A binder at this site on a DinB family protein from Stappiaceae faces mixed chemistry: acidic and basic side chains lie close together, beside an aromatic patch and an exposed stretch of strand. Every structure and outcome here comes from computer modelling of the interface, and none from measurement.

Target sequence: MNSYFYLMALNNAYANEKLLGAVCELSDEEFSAPRSGFFPSLKATLNHVLFVDRYYLDALYEEGVGKKVYDAEEISNPGELKSKQAKEDARLVAFCRDLTDKATLRQVATDRGDKGAIEERVDALLLHLFQHQVHHRGQAHAMLSSTRVKPPQLDEFFLEFERDPVAEKHLKTAGMTGWQPK

Starting nanobody: DVQLVESGGGLVQPGGSLRLSCAASGRTDSYADYGWFRQAPGKAREFVVAINWNGVTRDAVSLEGRFTISRDNAKNTVYLQINSLRPEDTAVYYCASNELGSLLSIIRGKPDAYWGQGTLVTVSS

Predicted structure:
Amino acid sequence: MNSYFYLMALNNAYANEKLLGAVCELSDEEFSAPRSGFFPSLKATLNHVLFVDRYYLDALYEEGVGKKVYDAEEISNPGELKSKQAKEDARLVAFCRDLTDKATLRQVATDRGDKGAIEERVDALLLHLFQHQVHHRGQAHAMLSSTRVKPPQLDEFFLEFERDPVAEKHLKTAGMTGWQPK
Amino acid sequence: DVQLVESGGGLVQPGGSLRLSCAASGRTDSYADYGWFRQAPGKAREFVVAINWNGVTRDAVSLEGRFTISRDNAKNTVYLQINSLRPEDTAVYYCASNELGSLLSIIRGKPDAYWGQGTLVTVSS
């Protein structure tokens, strides 16, 4: 079971590297420009992803920062956002790499503000975080279609047939060259 | 079953230092969280310091950083270093651990699984 969380973390890092690589071709003004979507811009969408990742990774690591992760300023430069996102993606990969089956059943506390600290299972938080990432990454990918930059293909990770070279890099770094499901 | 056995307590002068140990027999993995608690005569047991499986530590703010927790996973042992000892630090010191609970449950004084029998620290001139 923990091997699937590790693979999902590697996929997440791959997908963010591909998407944010494309987003980095935009100027700061294009990144911030108003666009149709749930959030008003690529900047707003991708900052939301980063800050929610920080919030849940803080809880998973039990670092005790809680909602104060949101006190940081929104990032206006896509290169800086890419760098900060890659840092958090690496933290998620590291957390999942060492995750045992028993540890997935552990509880950690999330800071729910006025509702106080809520005990939540590690496996539920990881599933929620992966869903949250895919959901908003899809919104940003669609927004990118309204720009001069072509949205990249993000699909080619889990299947060996025509696997993306960036995906193979992530798998190789993890010691999983040529990986396929058991 | 996991059993926790504290040691290293004793009589010490104010301003001294003491290192307590908590041996965790029957522990077969390194994912457990640990906490130190103390109970002074006539008072409720109180949280002192905790460490999670990943090495993150939390201490009681009122203790002014004089209490440091560390762990040696190879020995299944947790340590409490107490510096600048004061007479009010006189207490029975307890080690506690979780099975599946959070670090927060320890901080709140509600570890979900195991308590040691305690070791007495007396600070007196």
């Amino acid at each position: 079971m923990n091997s699937y969380f590790y693979l999902m973390a590697l996929n997440n890092a791959y997908a963010n590297e591909k998407l944010l690589g494309a987003v980095c071709e935009l100027s700061d003004e294009e990144f911030s420009a108003p666009r149709s979507g749930f959030f008003p811009s690529l900047k707003a969408t991708l900052n939301h992803v980063l800050f929610v990742d920080r919030y849940y990774l803080d809880a998973l690591y039990e670092e005790g920062v809680g909602k104060k992760v949101y006190d940081a300023e929104e990032i206006s430069n896509p290169g800086e956002l890419k760098s900060k996102q890659a840092k958090e993606d690496a933290r998620l990969v590291a957390f999942c790499r060492d995750l045992t089956d028993k540890a997935t059943l552990r509880q950690v506390a999330t800071d729910r503000g006025d509702k106080g600290a809520i005990e939540e299972r590690v496996d539920a938080l990881l599933l929620h975080l992966f869903q949250h990432q895919v959901h908003h990454r899809g919104q940003a990918h669609a927004m990118l279609s309204s720009t001069r930059v072509k949205p990249p293909q993000l699909d080619e990770f889990f299947l060996e047939f025509e696997r993306d070279p960036v995906a193979e890099k992530h798998l190789k770094t993890a010691g999983m060259t040529g990986w396929q499901p058991k | 079953d996991v059993q926790l056995v504290e040691s290293g307590g004793g009589l010490v002068q104010p301003g001294g230092s003491l290192r307590l140990s908590c041996a965790a027999s029957g522990r077969t993995d390194s994912y457990a969280d640990y906490g130190w608690f103390r109970q002074a005569p006539g008072k409720a047991r109180e949280f002192v310091v905790a460490i999670n499986w990943n090495g993150v530590t939390r201490d009681a703010v009122s203790l002014e950083g004089r209490f440091t927790i560390s762990r040696d996973n190879a020995k299944n042992t947790v340590y409490l270093q107490i510096n600048s000892l004061r007479p009010e630090d006189t207490a029975v010191y307890y080690c506690a651990s979780n099975e599946l609970g959070s670090l927060l449950s320890i901080i709140r004084g509600k570890p979900d699984a195991y308590w040691g029998q305690g070791t007495l620290v007396t600070v007196s001139s």

Each variant is built on the template, the best design so far. Numbering runs sequentially along each chain, and residues belong to the binder unless called the target's.

## Variant 1

In CDR2, N54 rests on target Y61, while E99 in CDR3 forms a salt bridge with target K102. What does N54->L/E99->K do?

Prediction: The calculation favors it, and it becomes the template. L54 reaches both Y61 and F95 of the target, and W53 gains target L99 and A103. K99 only grazes target R106, so added hydrophobic packing probably outweighs the lost salt bridge.

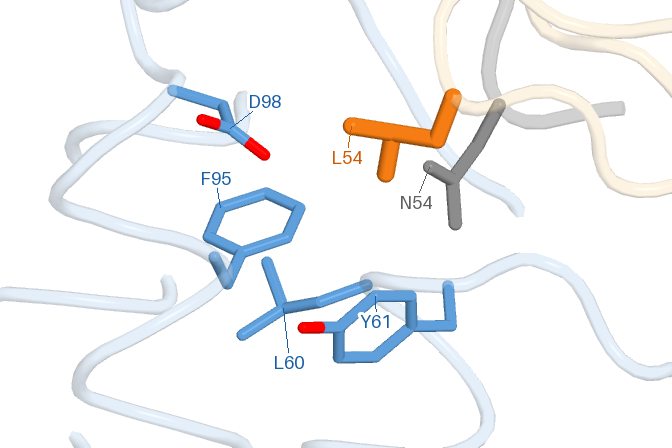
N54->L near target Y61 and F95, with the old side chain gray, the new orange and target residues blue. Throughout, dashed lines are the polar contacts of just the one model drawn; the text goes by what most predictions agree on, which may be fewer bonds.

## Variant 2

Y31 in CDR1 lies against target K102, A103 and R106, and N52 hydrogen-bonds to target E62. How does Y31->S/N52->F fare?

Prediction: It is expected to be a far weaker binder, and no reliable complex emerges. Serine likely gives up packing, and phenylalanine cannot supply the hydrogen bond.

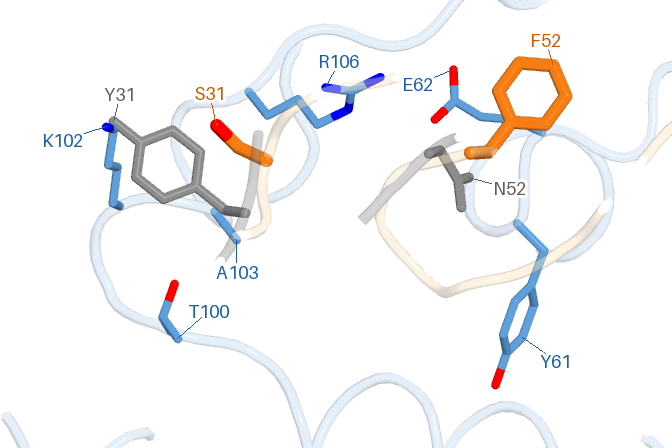
Y31->S/N52->F near target E62, K102 and R106.

## Variant 3

With those same contacts at stake, what about Y31->F/N52->Q?

Prediction: Predicted affinity falls sharply. F31 still touches target K102 and A103, and Q52 bonds to target E62. Some packing on target R106 goes, as does W53's on target A103, but these losses hardly explain the drop.

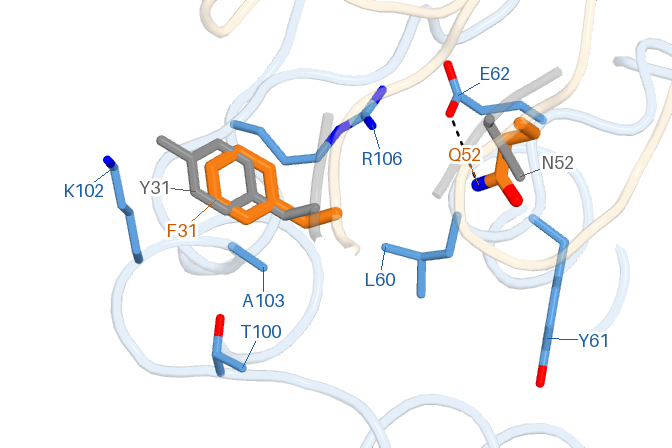
Y31->F/N52->Q near target E62, K102 and A103.

## Variant 4

D33 pairs with target R106 but sits near the like-charged target E62, and L54 covers target Y61 and F95. What follows from D33->S/L54->V?

Prediction: The pair is predicted to impair binding. V54 misses target F95, S33 forms no salt bridge, and N52 loses its bond to target E62. These losses may outweigh the relief from repulsion.

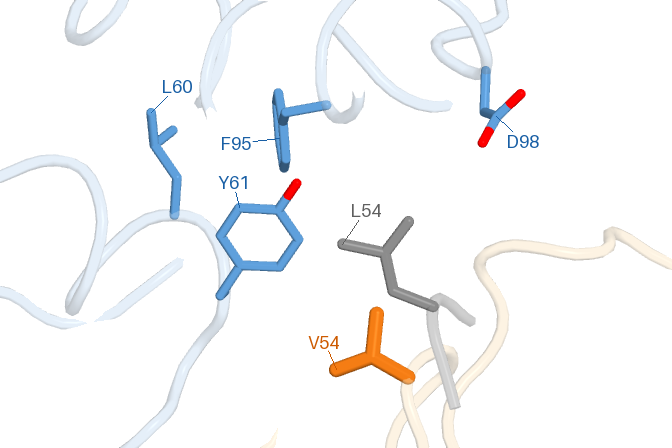
L54->V near target Y61 and F95.

## Variant 5

D29 forms a salt bridge with target K102, while L100 touches target L105 and R106 and pairs backbones with target Q107. How does D29->W/L100->W compare?

Prediction: It is strongly disfavored by the calculation, which cannot place the binder reliably. Lost charge pairing or excess bulk could be responsible.

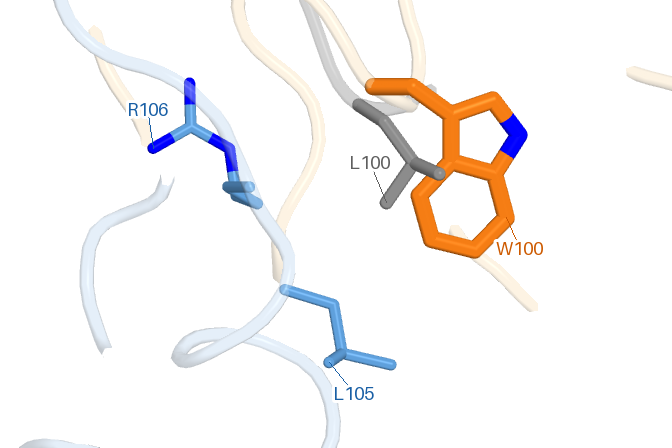
L100->W near target L105 and R106.

## Variant 6

V56 skims target Y61, E62 and E63, and L103 holds target E62 through packing and a backbone hydrogen bond. What happens with V56->K/L103->Y?

Prediction: Much weaker binding is expected. The binder's position is uncertain, though tyrosine may be too large beside target E62.

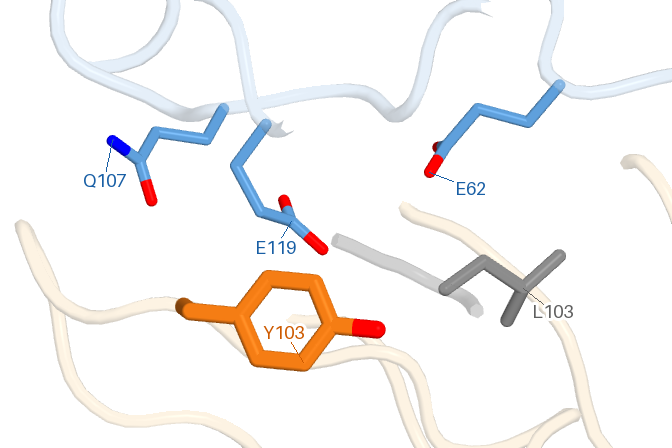
L103->Y, overlaid on the earlier pose, near target E62 and E119.

## Variant 7

Y31 contacts target K102, A103 and R106, while S102 touches target V108 and hydrogen-bonds to target E119. What does Y31->L/S102->N bring?

Prediction: Predicted affinity rises, and both replacements enter the template. L31 keeps target K102 and A103. N102 retains serine's contacts and adds a bond to the target Q107 backbone, perhaps offsetting the one L100 loses there. Neither replacement can be credited alone.

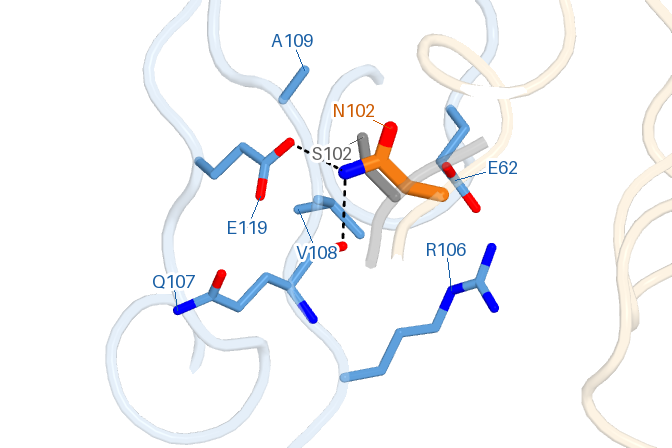
S102->N near target Q107, V108 and E119.

## Variant 8

L54 sits on target Y61 and F95, and L104 on target A109. What is the effect of L54->R/L104->F?

Prediction: The replacements are predicted to impair binding severely, leaving no trustworthy complex. A charge may suit the aromatic patch poorly, or phenylalanine may crowd the strand.

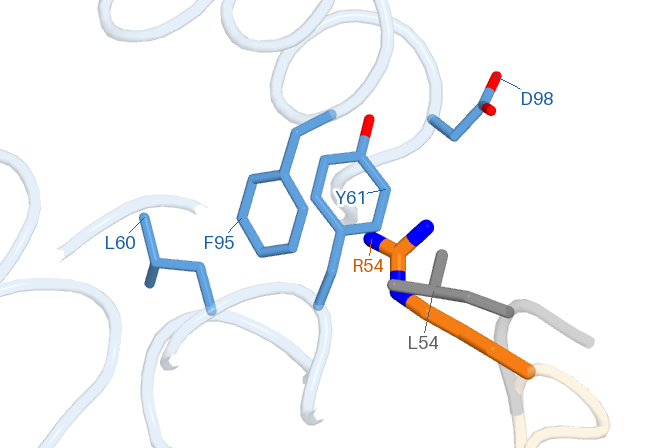
L54->R near target Y61 and F95.

## Variant 9

L103 leans on target E62, and R108 only brushes target A117. How does L103->H/R108->T fare?

Prediction: The calculation heavily disfavors it. H103 hydrogen-bonds to target E62, E119 and A109, while T108 makes no lasting contact. D29's salt bridge and N102's bond to target Q107 disappear. The new bonds may not repay these losses and the burial of a polar ring.

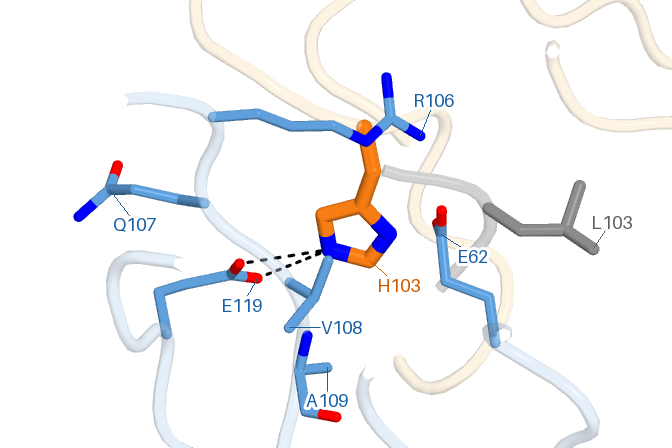
L103->H near target E62, A109 and E119, with the old binder overlaid on the new pose.

## Variant 10

L31 meets target K102 and A103, and L54 meets target Y61 and F95. What comes of L31->W/L54->W?

Prediction: This is expected to be a much weaker binder, with no dependable placement. One or both tryptophans may exceed the space that leucine fills.

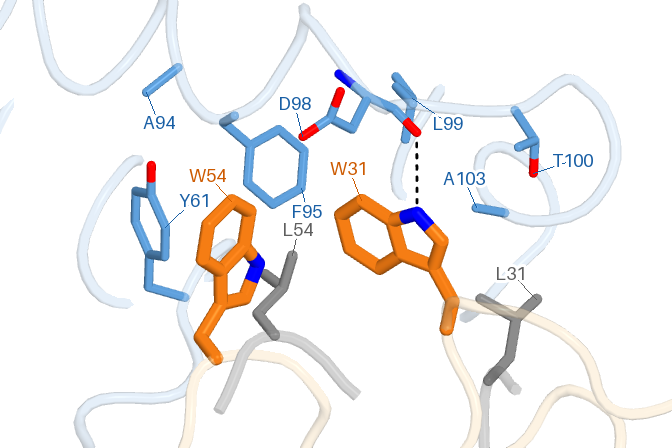
L31->W/L54->W near target Y61, F95 and A103.

## Variant 11

N102 bonds to target Q107 and E119, and L103 lies against target E62. What does N102->H/L103->K do?

Prediction: Modelled affinity falls steeply, despite the acidic partners available to lysine. No convincing complex forms, so the cause is unclear.

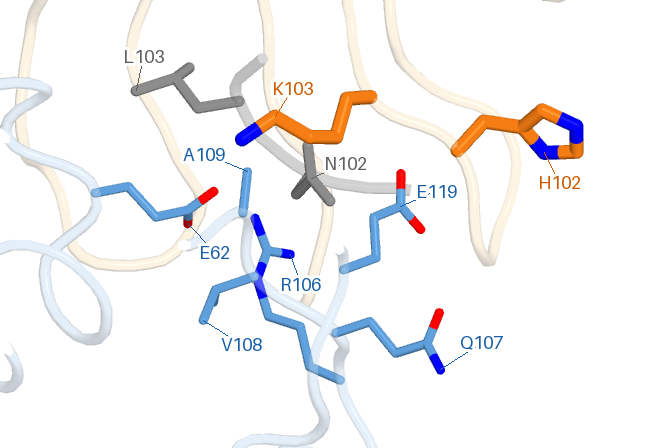
N102->H/L103->K, overlaid on the earlier pose, near target E62 and E119.

## Variant 12

From those same contacts, where does N102->S/L103->I lead?

Prediction: The variant is disfavored by the calculation. I103 preserves leucine's contacts, but S102 lacks the bond to the target Q107 backbone. That loss or isoleucine's branching could be the cost.

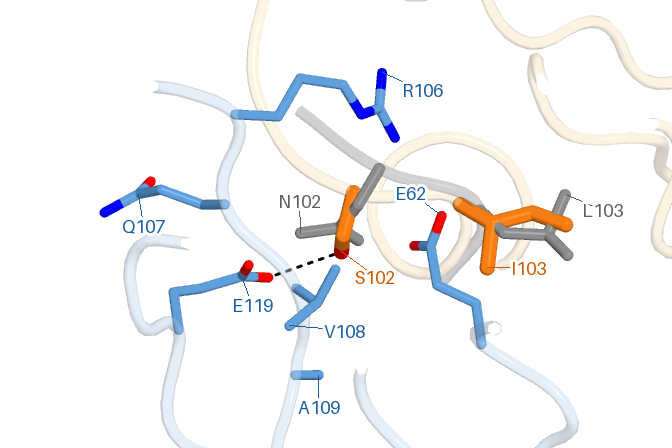
N102->S/L103->I near target E62, Q107 and E119.

## Variant 13

G101 lightly touches target R106 and Q107, and N102 engages target Q107, V108 and E119. How does G101->T/N102->E compare?

Prediction: A large loss of affinity is predicted. T101 finds no stable partner, E102 loses asparagine's bonds, and L103 and L104 lose their packing. Repulsion between E102 and target E119 plausibly displaces the loop.

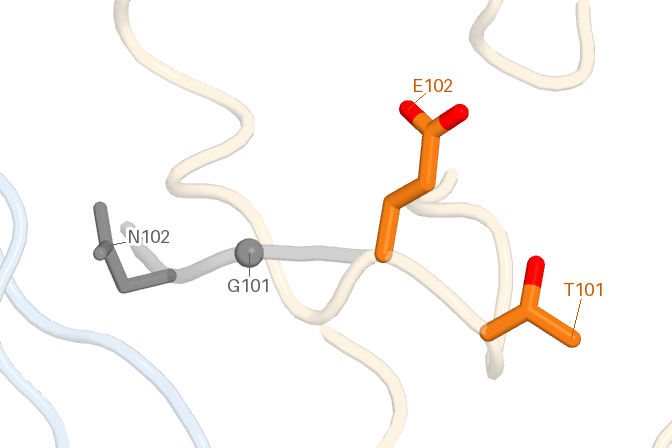
G101->T/N102->E, with the old binder overlaid on the new pose.

## Variant 14

D33 lies near both R106 and E62 of the target, and N102 bonds to target Q107 and E119. What happens with D33->K/N102->S?

Prediction: It is expected to be a stronger binder and becomes the template. K33 forms a salt bridge with target E62 and bonds to the target Q107 backbone, while D29 takes over pairing with target R106. S102 adds packing on target A109 and a backbone bond to target E119. Turning repulsion into attraction probably helps, though lysine is never tested alone.

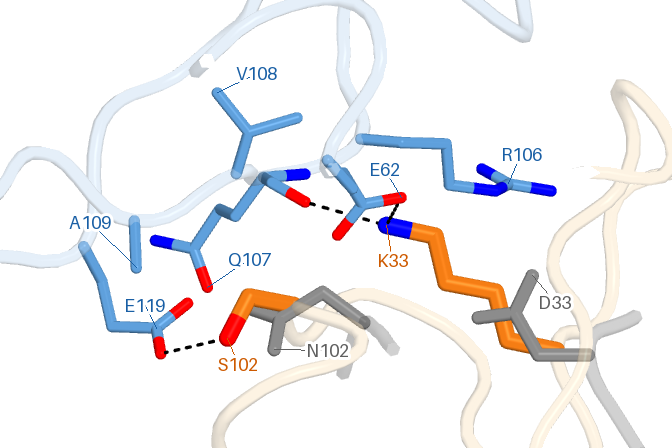
D33->K/N102->S near target E62, Q107 and E119.

## Variant 15

D29 now pairs with target R106, and V56 rests on target E63. What does D29->T/V56->I do?

Prediction: Predicted affinity falls. I56 adds contact with target Y61, but T29 scarcely reaches target R106. The salt bridge seems worth more than the extra packing.

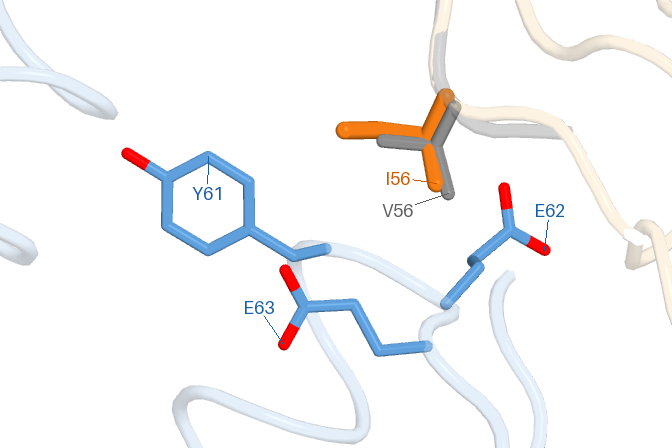
V56->I near target Y61 and E63.

## What the target wants

The best design is variant 14, predicted to bind far better than the start, with a confidently modelled interface. It carries Y31->L/D33->K/N54->L/E99->K.

Final sequence: DVQLVESGGGLVQPGGSLRLSCAASGRTDSLAKYGWFRQAPGKAREFVVAINWLGVTRDAVSLEGRFTISRDNAKNTVYLQINSLRPEDTAVYYCASNKLGSLLSIIRGKPDAYWGQGTLVTVSS

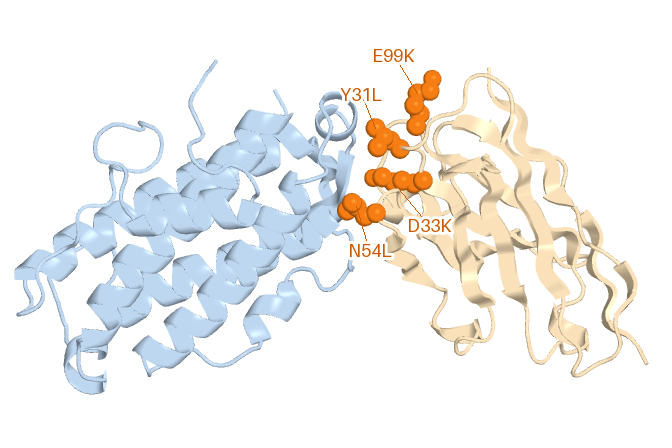
The final complex, with the target pale blue, the binder pale orange and changed side chains as orange spheres.

The predictions favor matched charges in CDR1: aspartate at 29 for target R106 and lysine at 33 for target E62. They favor leucine at 31 against target K102 and A103, and at 54 against target Y61 and F95, with W53 covering target L99 and A103. N52 and R58 supply hydrogen bonds around target E62.

In CDR3, they favor L100 pairing backbones with target Q107, a small neutral hydrogen-bonding residue at 102 for target E119, and leucines at 103 and 104. They disfavor variants with bulky aromatics in place of interface leucines, an acid at 102, or replacements of D29, N52 or L103. Because replacements come in pairs, each single-position preference remains an inference.